User: The target is the VapC45 PIN like domain-containing protein, and the binder is an antibody Fv.
Target sequence: MSSAQDLRLFLDRSSNSKRLAQALRDMGTDVVTIGERYGVKPAETVKDVRWLSEASSEGRICVGADSSILKNELEIAAVLESSARYLLYPNNNLSARQQIERFQGLLPEMLPLIDRPGPWAYKMTPDGLLEVPEAVLRKRLEDRKRRRE
Starting heavy and light chains: VH: DVQLQESGPSLVKPSQTLSLTCSVTGDSDPDDYRSWIRKFPGNRLEYMGYVTYDGYTDYNPSLKSRISITRDTSKNQYYLDLNSVTTEDTATYYCANGQLKYWGQGTLVTVSA VL: DIVLTQSPATLSVTPGNSVSLSCRASQSVGYRYHWYQQKSHESPRLLIKAFLSLASGIPSRFSGSGSGTDFTLSINSVETEDFGMYFCQQSDPGLYTFGGGTKLEIK

Structure prediction before any mutation:
């Protein structure tokens, strides 16, 4: 039976908070932040495909607070290409305390996801995890490509 | 609290278009996608499709040639159009949120000559 | 399409007894299924969310089990308010399908 100790996380640039990382570790999860992985300054410019693919190959679920990762062409493409697994706060407006409370309340719903292969993404809503349909992500990607042309 | 309310005609003639409106109040997640579901006589439920906040849709393949779901976020409304109806489309129609946690009361639409 | 088959179609029970309702999928859905209750003249009520999580406000006498193709909704010590229709739903995002339902009625 999966537990928080089997949950391995990667905090992206939008959730790269020492307070959040420590609280997640206190819950028993294995956490790496992008700043810890690459160094504070290189983390600002490391390419999405690189950190997404490395986090995925290490069996880590990504955590973020900026939904643009699922809305912008290059970022959607990187998520899909890397088979990334993502948990997203709905927006950047939550305080660190609110982020911690939300994650803790949703932890039981996350445990079955530990072994689910990517790509997938869930929004961490007050009412539970809400999966973003892969079909929507692919349609957004195609629409963004078409608009660029 | 999120509340959803269906409105539209209760009787539609065969071959016409069934058009329904869902009005949403108390919505705290405008990015949530919105669904239409129907329940046939005999208690069979059928998921019809959804529309996202930015207008992307996906439809039940059995309805794909006849269905259109659209959304007006400025009015907090979304809409169902089902073309070329037959008596087999008689059902109670529900609107619901993406997690299917919040449902409207349902509206019975009868397709009859 | 993923077909969900619920059994039995009707289940008669005396209040206080425990029951189990079955749902079978035509192909694996893992843990991605929901359970709903629908009483006469009401909209469906979510009971069990994907990954066997109990929905908010639902009594603990309800529980889900199983994954893949075979799922069970259990009601421990049925109360009179529990009678009605029960539906399983595969919750693959966007294009859901529902089972045919099980009617739970008083014996």
């Amino acid at each position: 039976m999966s537990s928080a100790q089997d949950l391995r996380l990667f905090l992206d640039r939008s959730s790269n908070s020492k307070r959040l990382a420590q609280a997640l570790r206190d819950m028993g999860t294995d956490v790496v932040t992008i700043g810890e992985r690459y160094g504070v300054k290189p983390a600002e410019t490391v390419k999405d495909v690189r950190w997404l693919s490395e986090a995925s190959s290490e069996g880590r679920i990504c955590v973020g607070a900026d939904s643009s990762i699922l809305k912008n062409e290059l970022e959607i493409a990187a998520v899909l290409e890397s088979s990334a697994r993502y948990l997203l706060y709905p927006n950047n407006n939550l305080s660190a305390r609110q982020q911690i409370e939300r994650f803790q309340g949703l932890l039981p719903e996350m445990l079955p996801l530990i072994d689910r292969p990517g790509p997938w993404a869930y929004k961490m809503t007050p009412d539970g995890l809400l999966e973003v349909p892969e079909a929507v992500l692919r349609k957004r990607l195609e629409d963004r490509k078409r608009r660029r042309e | 609290d999120v509340q959803l309310q269906e409105s539209g005609p209760s009787l539609v003639k065969p071959s016409q278009t069934l058009s329904l409106t869902c009005s949403v109040t108390g919505d705290s997640d405008p990015d949530d996608y919105r669904s239409w579901i129907r329940k046939f006589p005999g208690n069979r439920l059928e998921y019809m499709g959804y529309v996202t906040y930015d207008g992307y849709t996906d439809y039940n393949p059995s309805l794909k040639s006849r269905i259109s779901i659209t959304r007006d976020t400025s009015k907090n409304q979304y809409y169902l159009d089902l073309n070329s109806v037959t008596t087999e489309d008689t059902a109670t129609y529900y609107c619901a949120n993406g997690q299917l946690k919040y449902w409207g009361q349902g509206t019975l639409v009868t397709v009859s000559a | 399409d993923i077909v969900l088959t619920q059994s039995p179609a009707t289940l008669s029970v005396t209040p206080g007894n425990s029951v189990s309702l079955s749902c079978r999928a035509s192909q694996s859905v893992g843990y991605r299924y929901h359970w709903y209750q629908q009483k006469s003249h009401e909209s469906p009520r979510l009971l069990i969310k994907a990954f066997l999580s109990l929905a908010s406000g639902i009594p603990s006498r309800f529980s889900g089990s199983g994954s893949g193709t075979d799922f069970t909704l259990s009601i421990n010590s049925v109360e009179t308010e529990d009678f009605g229709m029960y539906f399983c739903q595969q919750s693959d995002p966007g294009l859901y399908t529902f089972g045919g339902g099980t009617k739970l009625e008083i014996k």
Structures and rankings here are all computed estimates of interface quality, with no laboratory evidence behind them. Numbering each chain sequentially, how does a variant with heavy-chain Lys101→Tyr + light-chain Arg32→Glu compare with the starting design?

Expert: It is far inferior by the score, so the starting design stays the working design. There, heavy-chain Lys101, in CDR-H3, packs against the target's loop residue Asp127 and forms a salt bridge with it. Light-chain Arg32, in CDR-L1, packs on target Arg116 despite the like charge. The variant has no dependable predicted placement, so its new contacts can't be read. Tyr101 cannot supply the positive charge that pairs with Asp127, which probably hurts; how much Glu32 contributes is unresolved.

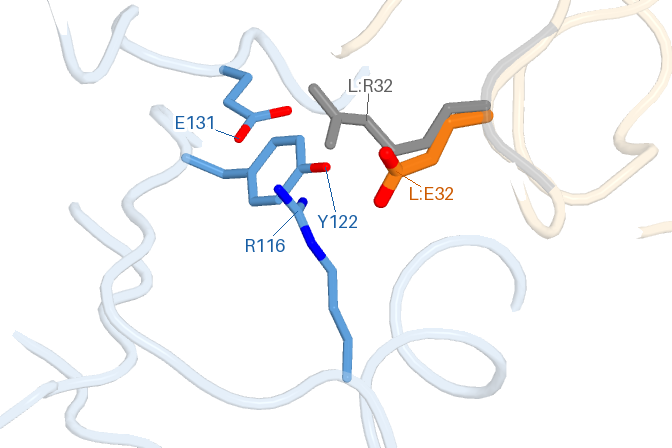
Light-chain Arg32→Glu, old side chain gray and new one orange, with target Arg116, Tyr122 and Glu131 in blue; the variant is laid onto the earlier design's pose. These views use one predicted model apiece and draw its polar contacts as dashes; only those that persist from model to model count as bonds in the text.

User: What about heavy-chain Asp32→Phe + Tyr50→Ser?

Expert: This variant is also far inferior by the score, and neither mutation is kept. Asp32, in CDR-H1, only grazes target Lys123 and Leu130, while Tyr50, in CDR-H2, packs on target Pro133 and Val136. Again the model gives no trustworthy pose. Ser50 is too small to replace the broad contact of a tyrosine ring, a likely part of the loss, but the two mutations are not separated.

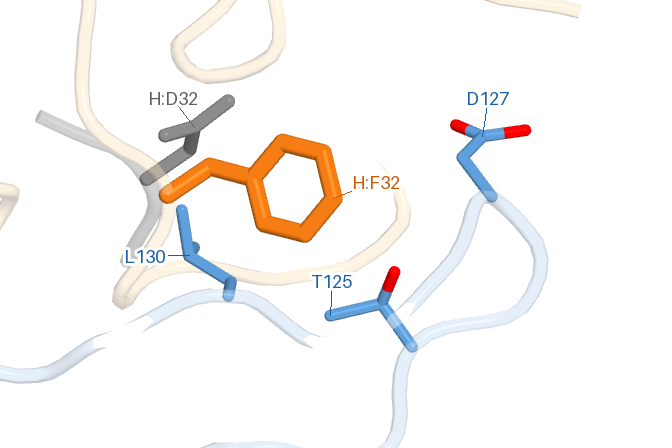
Heavy-chain Asp32→Phe, with target Thr125, Asp127 and Leu130.

User: Next, heavy-chain Tyr56→Glu + light-chain Pro93→Ser?

Expert: Far inferior by the score; the working design is unchanged. Tyr56, in CDR-H2, lies along a target helix, packing on Lys139, Arg140 and Asp143 and hydrogen-bonding to Asp143 and Arg144. Pro93, in CDR-L3, packs on target Glu131 and Pro133. The variant's interface is not confidently modelled. Glu56 might attract the basic residues but would repel Asp143, so charge alone doesn't settle the matter, and Ser93 may share the blame.

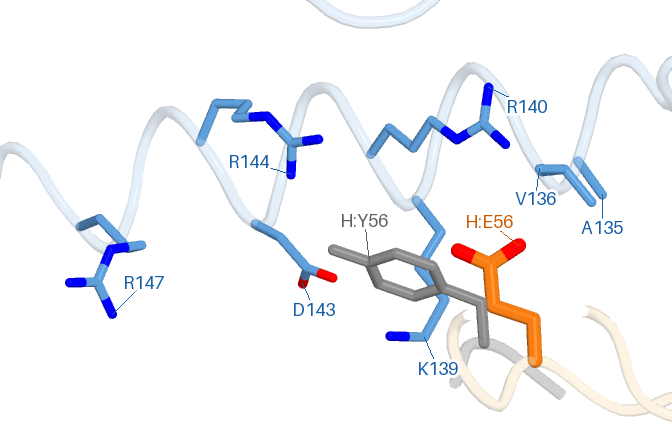
Heavy-chain Tyr56→Glu beside the target helix, including Lys139, Arg140, Asp143 and Arg144.

User: And heavy-chain Pro30→Thr + Tyr56→Ile?

Expert: That variant is superior by the score, so Thr30 and Ile56 both enter the working design. Residue 30, in CDR-H1, has no lasting target contact before or after. Ile56 keeps the packing on target Lys139 but gives up the tyrosine's other contacts. Elsewhere, heavy-chain Asp54 adds a salt bridge with target Arg144, and light-chain Phe51 now packs on target Glu109. Ile56 may suit the site because its nonpolar side chain can rest on the hydrocarbon part of Lys139 without needing a polar partner. The gain belongs to the pair, though.

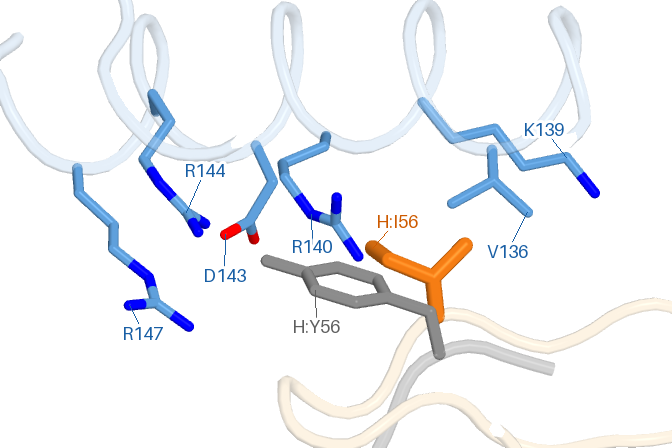
Heavy-chain Tyr56→Ile, with target Val136, Lys139, Arg140 and Asp143 among the residues shown.

User: With Ile56 in place, what does heavy-chain Ile56→Glu + light-chain Arg32→Trp do?

Expert: It falls far behind: much inferior by the score, and not carried forward. Ile56 loses its place against target Lys139, and light-chain Arg32, close to target Arg116, becomes a bulky, uncharged tryptophan. No reliable pose results. Glu56 now sits in a losing pair whether it replaces tyrosine or isoleucine. Repulsion from target Asp143 is one plausible cause, but Trp32 could matter as much.

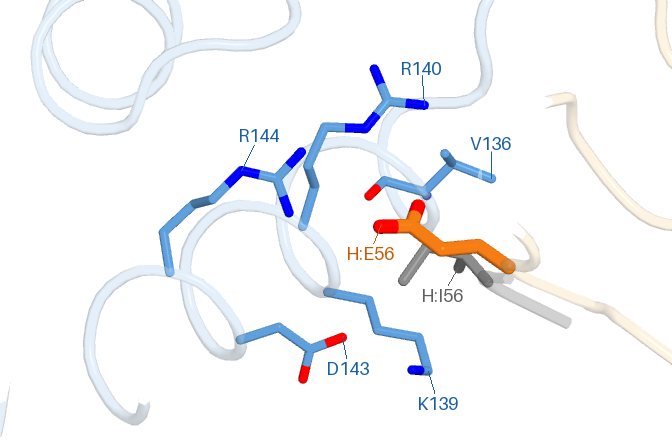
Heavy-chain Ile56→Glu, with target Val136, Lys139, Arg140, Asp143 and Arg144.

User: How about heavy-chain Thr57→Lys + light-chain Lys49→Thr?

Expert: Inferior by the score, so both are dropped. Light-chain Lys49 is a framework residue that, in the working design, forms a salt bridge with target Glu109, packs on target Asp127 and hydrogen-bonds to that residue's backbone. Thr49 reaches nothing steadily. In CDR-H2, Thr57's backbone hydrogen bond to target Lys139 gives way to a glancing touch from Lys57. Losing a positive charge beside two acidic target residues is a likely cost, and Lys57 also brings like charge towards Lys139.

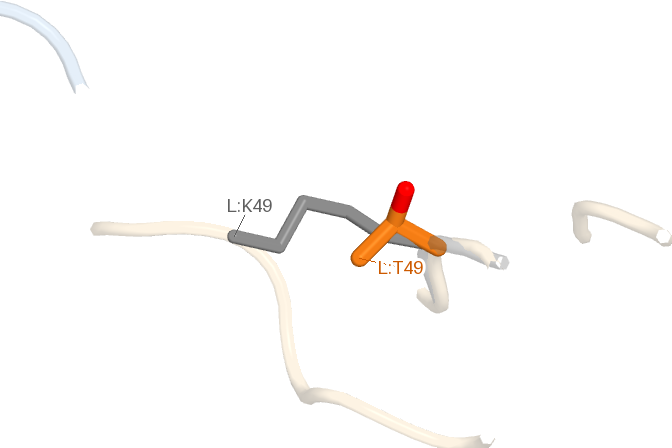
Light-chain Lys49→Thr, the old binder laid onto the new pose; no target residue is close enough to be drawn.

User: Heavy-chain Asp31→Asn + Tyr50→Ser?

Expert: The working design holds, as this variant is inferior by the score. Asp31, in CDR-H1, makes a salt bridge with target Lys71, and Tyr50 packs on target Val136; Asn31 and Ser50 have no steady contact. Light-chain Phe51 and Pro93 also lose their packing on target Glu109 and Glu131. Asparagine lacks the charge for a salt bridge and serine lacks the ring, so either change could plausibly contribute.

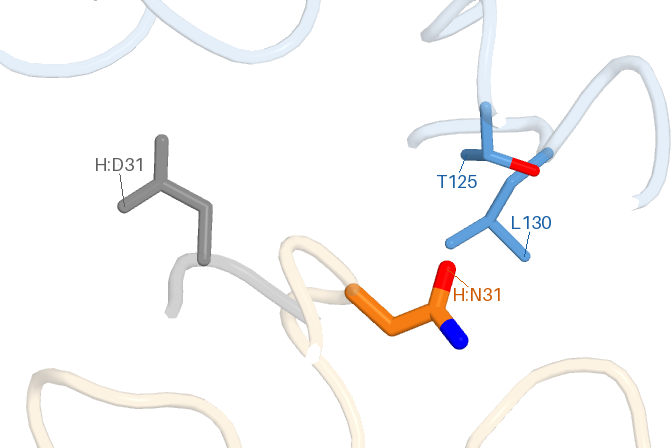
Heavy-chain Asp31→Asn, the old binder laid onto the new pose, with target Thr125 and Leu130.

User: Then heavy-chain Asp32→Asn + Thr52→Leu?

Expert: By the score it is far inferior, and the working design stays. Asp32 packs on target Leu130, whereas Asn32 merely brushes target Lys123. In CDR-H2, Leu52 still packs on target Val136, just as Thr52 does. Heavy-chain Tyr102 loses a hydrogen bond to target Asp127. These changes look small for so large a drop, and the contacts don't fully explain it.

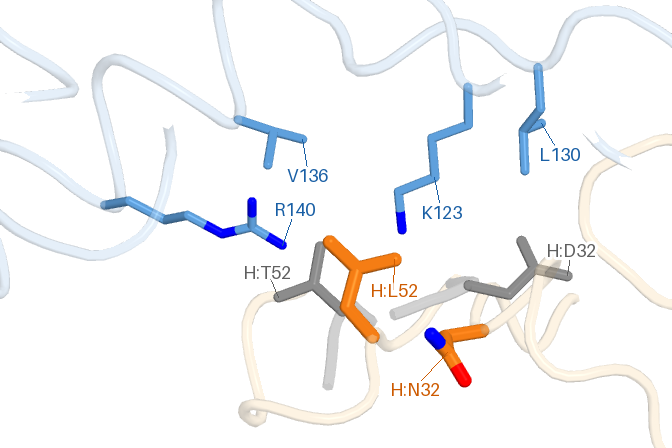
Heavy-chain Asp32→Asn and Thr52→Leu, with target Lys123, Leu130, Val136 and Arg140.

User: On the light chain, Tyr31→Arg + Phe51→Leu?

Expert: The two designs are about level by the score, so the mutations aren't adopted. Residue 31, in CDR-L1, touches nothing steadily either way. Phe51, in CDR-L2, packs on target Glu109 and Pro112, contacts that the smaller Leu51 loses. Light-chain Arg32 forms a salt bridge with target Glu109 instead, and heavy-chain Gln99 hydrogen-bonds to target Thr125. Those gains may offset the lost packing.

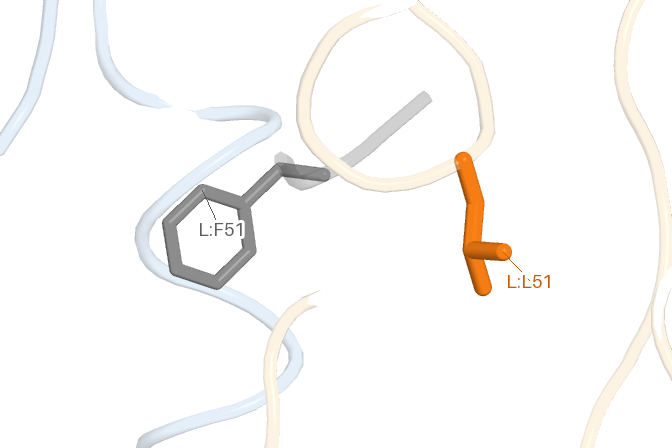
Light-chain Phe51→Leu, the old binder laid onto the new pose; no target residue is close enough to be drawn.

User: And light-chain Tyr31→Ser + Ser53→Arg?

Expert: Again there is little to choose between them by the score, and the working design is kept. Residue 31 remains without steady contact. In CDR-L2, Ser53 packs on target Glu109; Arg53 does too, and adds a salt bridge. Opposite charges suit each other here, yet the extra pairing brings no clear predicted benefit in this combination.

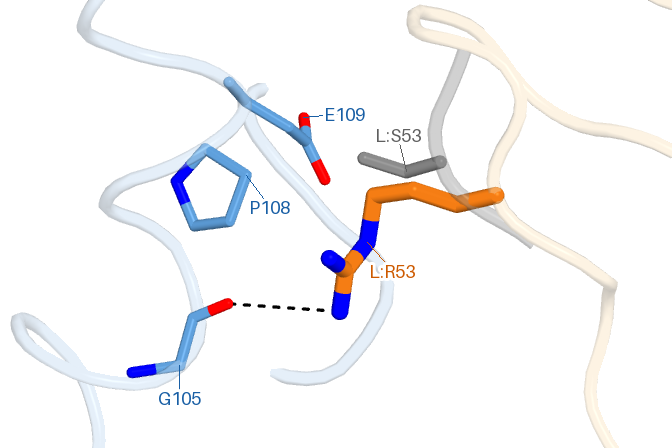
Light-chain Ser53→Arg, with target Gly105, Pro108 and Glu109.

User: What follows from heavy-chain Tyr50→Ile + light-chain Arg32→Asp?

Expert: A far inferior result by the score, with neither mutation retained. Asp32 does gain a salt bridge with target Arg116, where Arg32 faces like charge. Ile50, however, hardly contacts target Val136, and heavy-chain Thr52 loses its packing there as well. Isoleucine lacks the flat ring of tyrosine, which may matter. The new salt bridge evidently doesn't rescue the pair.

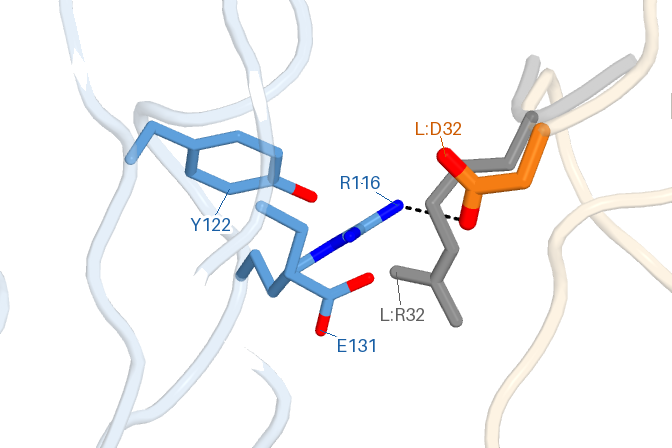
Light-chain Arg32→Asp, with target Arg116, Tyr122 and Glu131.

User: Heavy-chain Tyr50→Phe + Tyr53→Leu?

Expert: This one is roughly equal to the working design by the score, so nothing changes. Phe50 keeps the packing on target Val136. Leu53, in CDR-H2, gives up Tyr53's packing on target Lys71. Thr30 and Asp31 gain packing on target Thr125 and Leu130, while Thr52 loses Val136. Phe50 retains the aromatic ring, which suggests that Tyr50's hydroxyl is not essential.

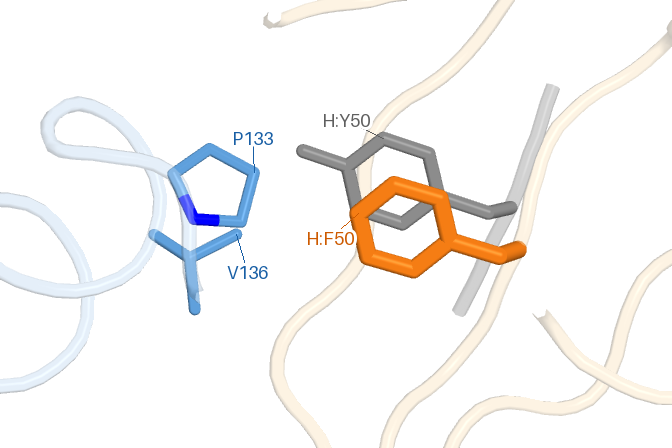
Heavy-chain Tyr50→Phe, with target Pro133 and Val136.

User: What about heavy-chain Asp54→Thr + Ile56→Val?

Expert: Far inferior by the score, and not kept. Asp54, in CDR-H2, packs on target Arg140 and forms salt bridges with Arg140 and Arg144; Ile56 packs on target Lys139. The variant has no pose firm enough to interpret. Threonine carries no charge to pair with the two arginines, a probable weakness. Valine is nonpolar like isoleucine but smaller, and its share is unknown.

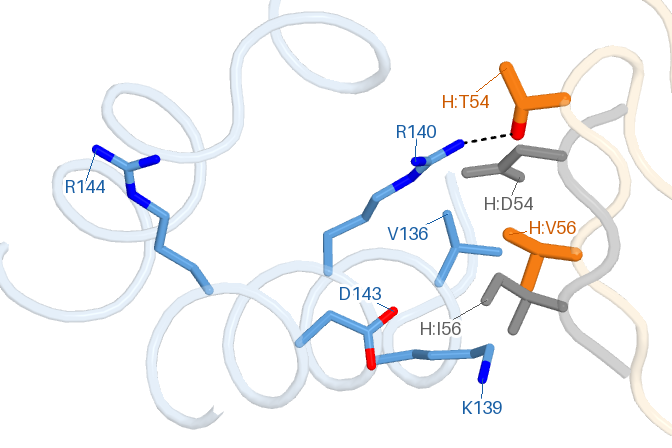
Heavy-chain Asp54→Thr and Ile56→Val, with target Val136, Lys139, Arg140, Asp143 and Arg144.

User: Same two positions, but heavy-chain Asp54→Phe + Ile56→Gln?

Expert: It too is far inferior by the score, leaving the working design as it is. The same salt bridges and Lys139 packing are at stake, and the predicted complex is again unreliable. Phe54 cannot offer the negative charge either, and Gln56 puts a polar group where a nonpolar one packs. Both are plausible costs, but they can't be told apart.

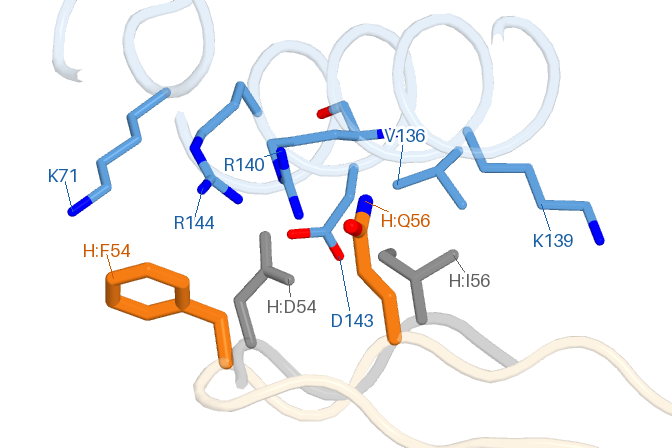
Heavy-chain Asp54→Phe and Ile56→Gln laid onto the earlier design's pose, with target Lys139, Arg140, Asp143 and Arg144 among the residues shown.

User: Now heavy-chain Gln99→His + light-chain Ser53→Lys?

Expert: Superior by the score; His99 and light-chain Lys53 join the working design. In CDR-H3, Gln99 hydrogen-bonds to the backbone of target Gly128 and Leu129 and packs on Leu130. His99 instead hydrogen-bonds to target Thr125 and packs on Asp127, Gly128 and Leu130. Light-chain Lys53 forms a salt bridge with target Glu109 and hydrogen-bonds to the backbone of Gly105. Some contacts disappear, including light-chain Lys49's salt bridge with Glu109. Wider packing by His99 and the new positive charge near Glu109 may both help, but they come as a pair.

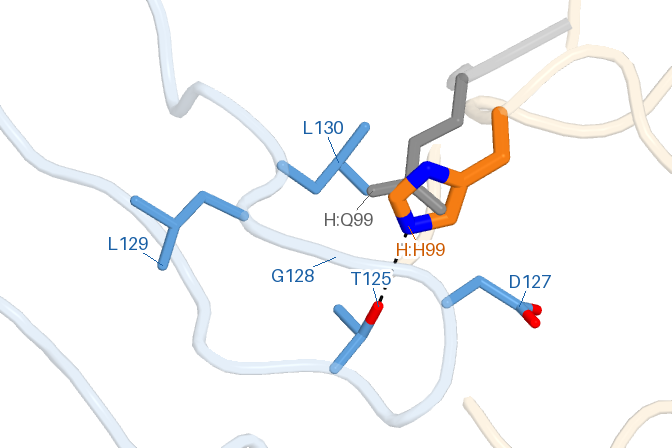
Heavy-chain Gln99→His, with target Thr125, Asp127, Gly128, Leu129 and Leu130.

User: Next, heavy-chain Tyr53→Lys + light-chain Leu95→Asn?

Expert: The variant is superior by the score, and both mutations are carried forward. Heavy-chain Lys53 loses Tyr53's packing on target Lys71 and finds no steady contact; light-chain residue 95, in CDR-L3, has none before or after. Elsewhere, heavy-chain Thr30 gains packing on target Pro90 and Pro126, and Tyr33 on Lys123, while Tyr50 loses Val136. The mutated residues' own contacts don't explain the gain.

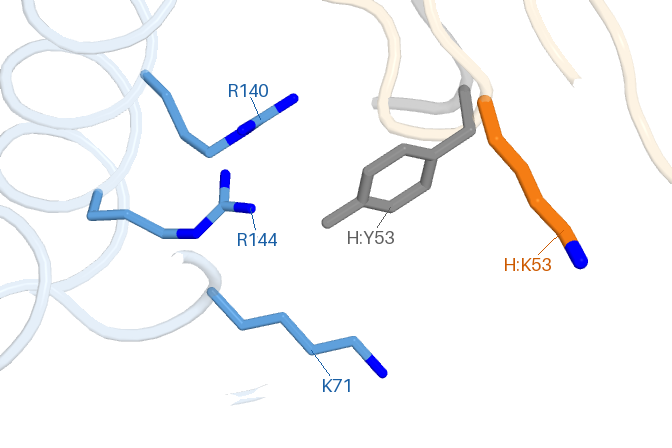
Heavy-chain Tyr53→Lys, with target Lys71, Arg140 and Arg144.

User: And light-chain Lys53→Phe + Gly94→Asp?

Expert: Inferior by the score, so Lys53 and Gly94 stay. Phe53 packs on target Pro108 and Glu109 but gives up the salt bridge with Glu109. Asp94, in CDR-L3, makes no steady contact, as with Gly94. Light-chain Lys49 regains a salt bridge with Glu109, yet heavy-chain Ile56 and Asp58 both lose packing on target Val136. An uncharged ring can't pair with Glu109, which may count against Phe53.

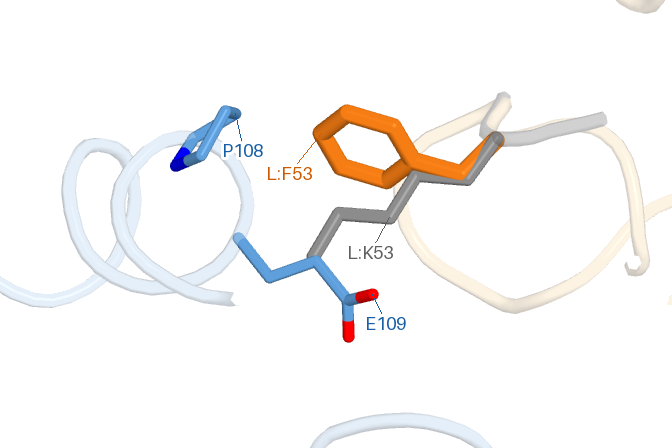
Light-chain Lys53→Phe, the old binder laid onto the new pose, with target Pro108 and Glu109.

User: Which design is the overall best, and how does it differ from the start?

Expert: It is the working design with heavy-chain Thr30, Lys53, Ile56 and His99, plus light-chain Lys53 and Asn95. It is far superior to the start by the score, and its interface is confidently predicted.
Final heavy and light chains: VH: DVQLQESGPSLVKPSQTLSLTCSVTGDSDTDDYRSWIRKFPGNRLEYMGYVTKDGITDYNPSLKSRISITRDTSKNQYYLDLNSVTTEDTATYYCANGHLKYWGQGTLVTVSA VL: DIVLTQSPATLSVTPGNSVSLSCRASQSVGYRYHWYQQKSHESPRLLIKAFLKLASGIPSRFSGSGSGTDFTLSINSVETEDFGMYFCQQSDPGNYTFGGGTKLEIK

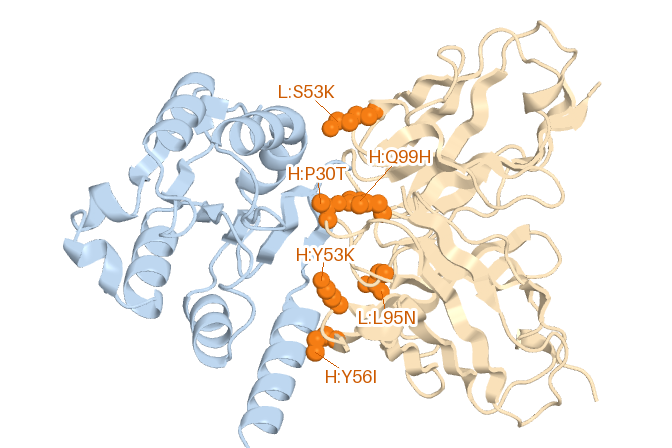
The whole final complex, target pale blue and binder pale orange, with the side chains that differ from the start as orange spheres.

User: So what does this target want from a binder?

Expert: The predictions favor matching its charged patches while packing on the nonpolar surface between them. On the heavy chain, they favor an acid at position 54, facing target Arg140 and Arg144; both uncharged replacements sit in far inferior variants. Position 56 favors isoleucine, which in the final model packs on target Val136, Lys139, Arg140 and Asp143. Glutamate there is best avoided, and valine and glutamine also fare badly, though always with a second mutation.

Position 50 seems to want an aromatic ring: phenylalanine holds level, while serine and isoleucine appear only in losing pairs. That contact is not constant, since Tyr50 no longer packs on Val136 in the final model. Asp31 and Asp32 are safer kept, the latter pairing with target Lys123. In CDR-H3, His99 looks favorable, and Lys101 suits target Asp127.

On the light chain, the predictions favor lysine at 49 and 53, near the acidic Asp127 and Glu109. Positive charge at 53 is no guarantee, since arginine there only holds level. Arg32 is worth keeping: glutamate, tryptophan and aspartate all lose, even though Arg32 faces like charge at target Arg116. Nearly every lesson comes from paired mutations, so testing them singly would show which ones matter.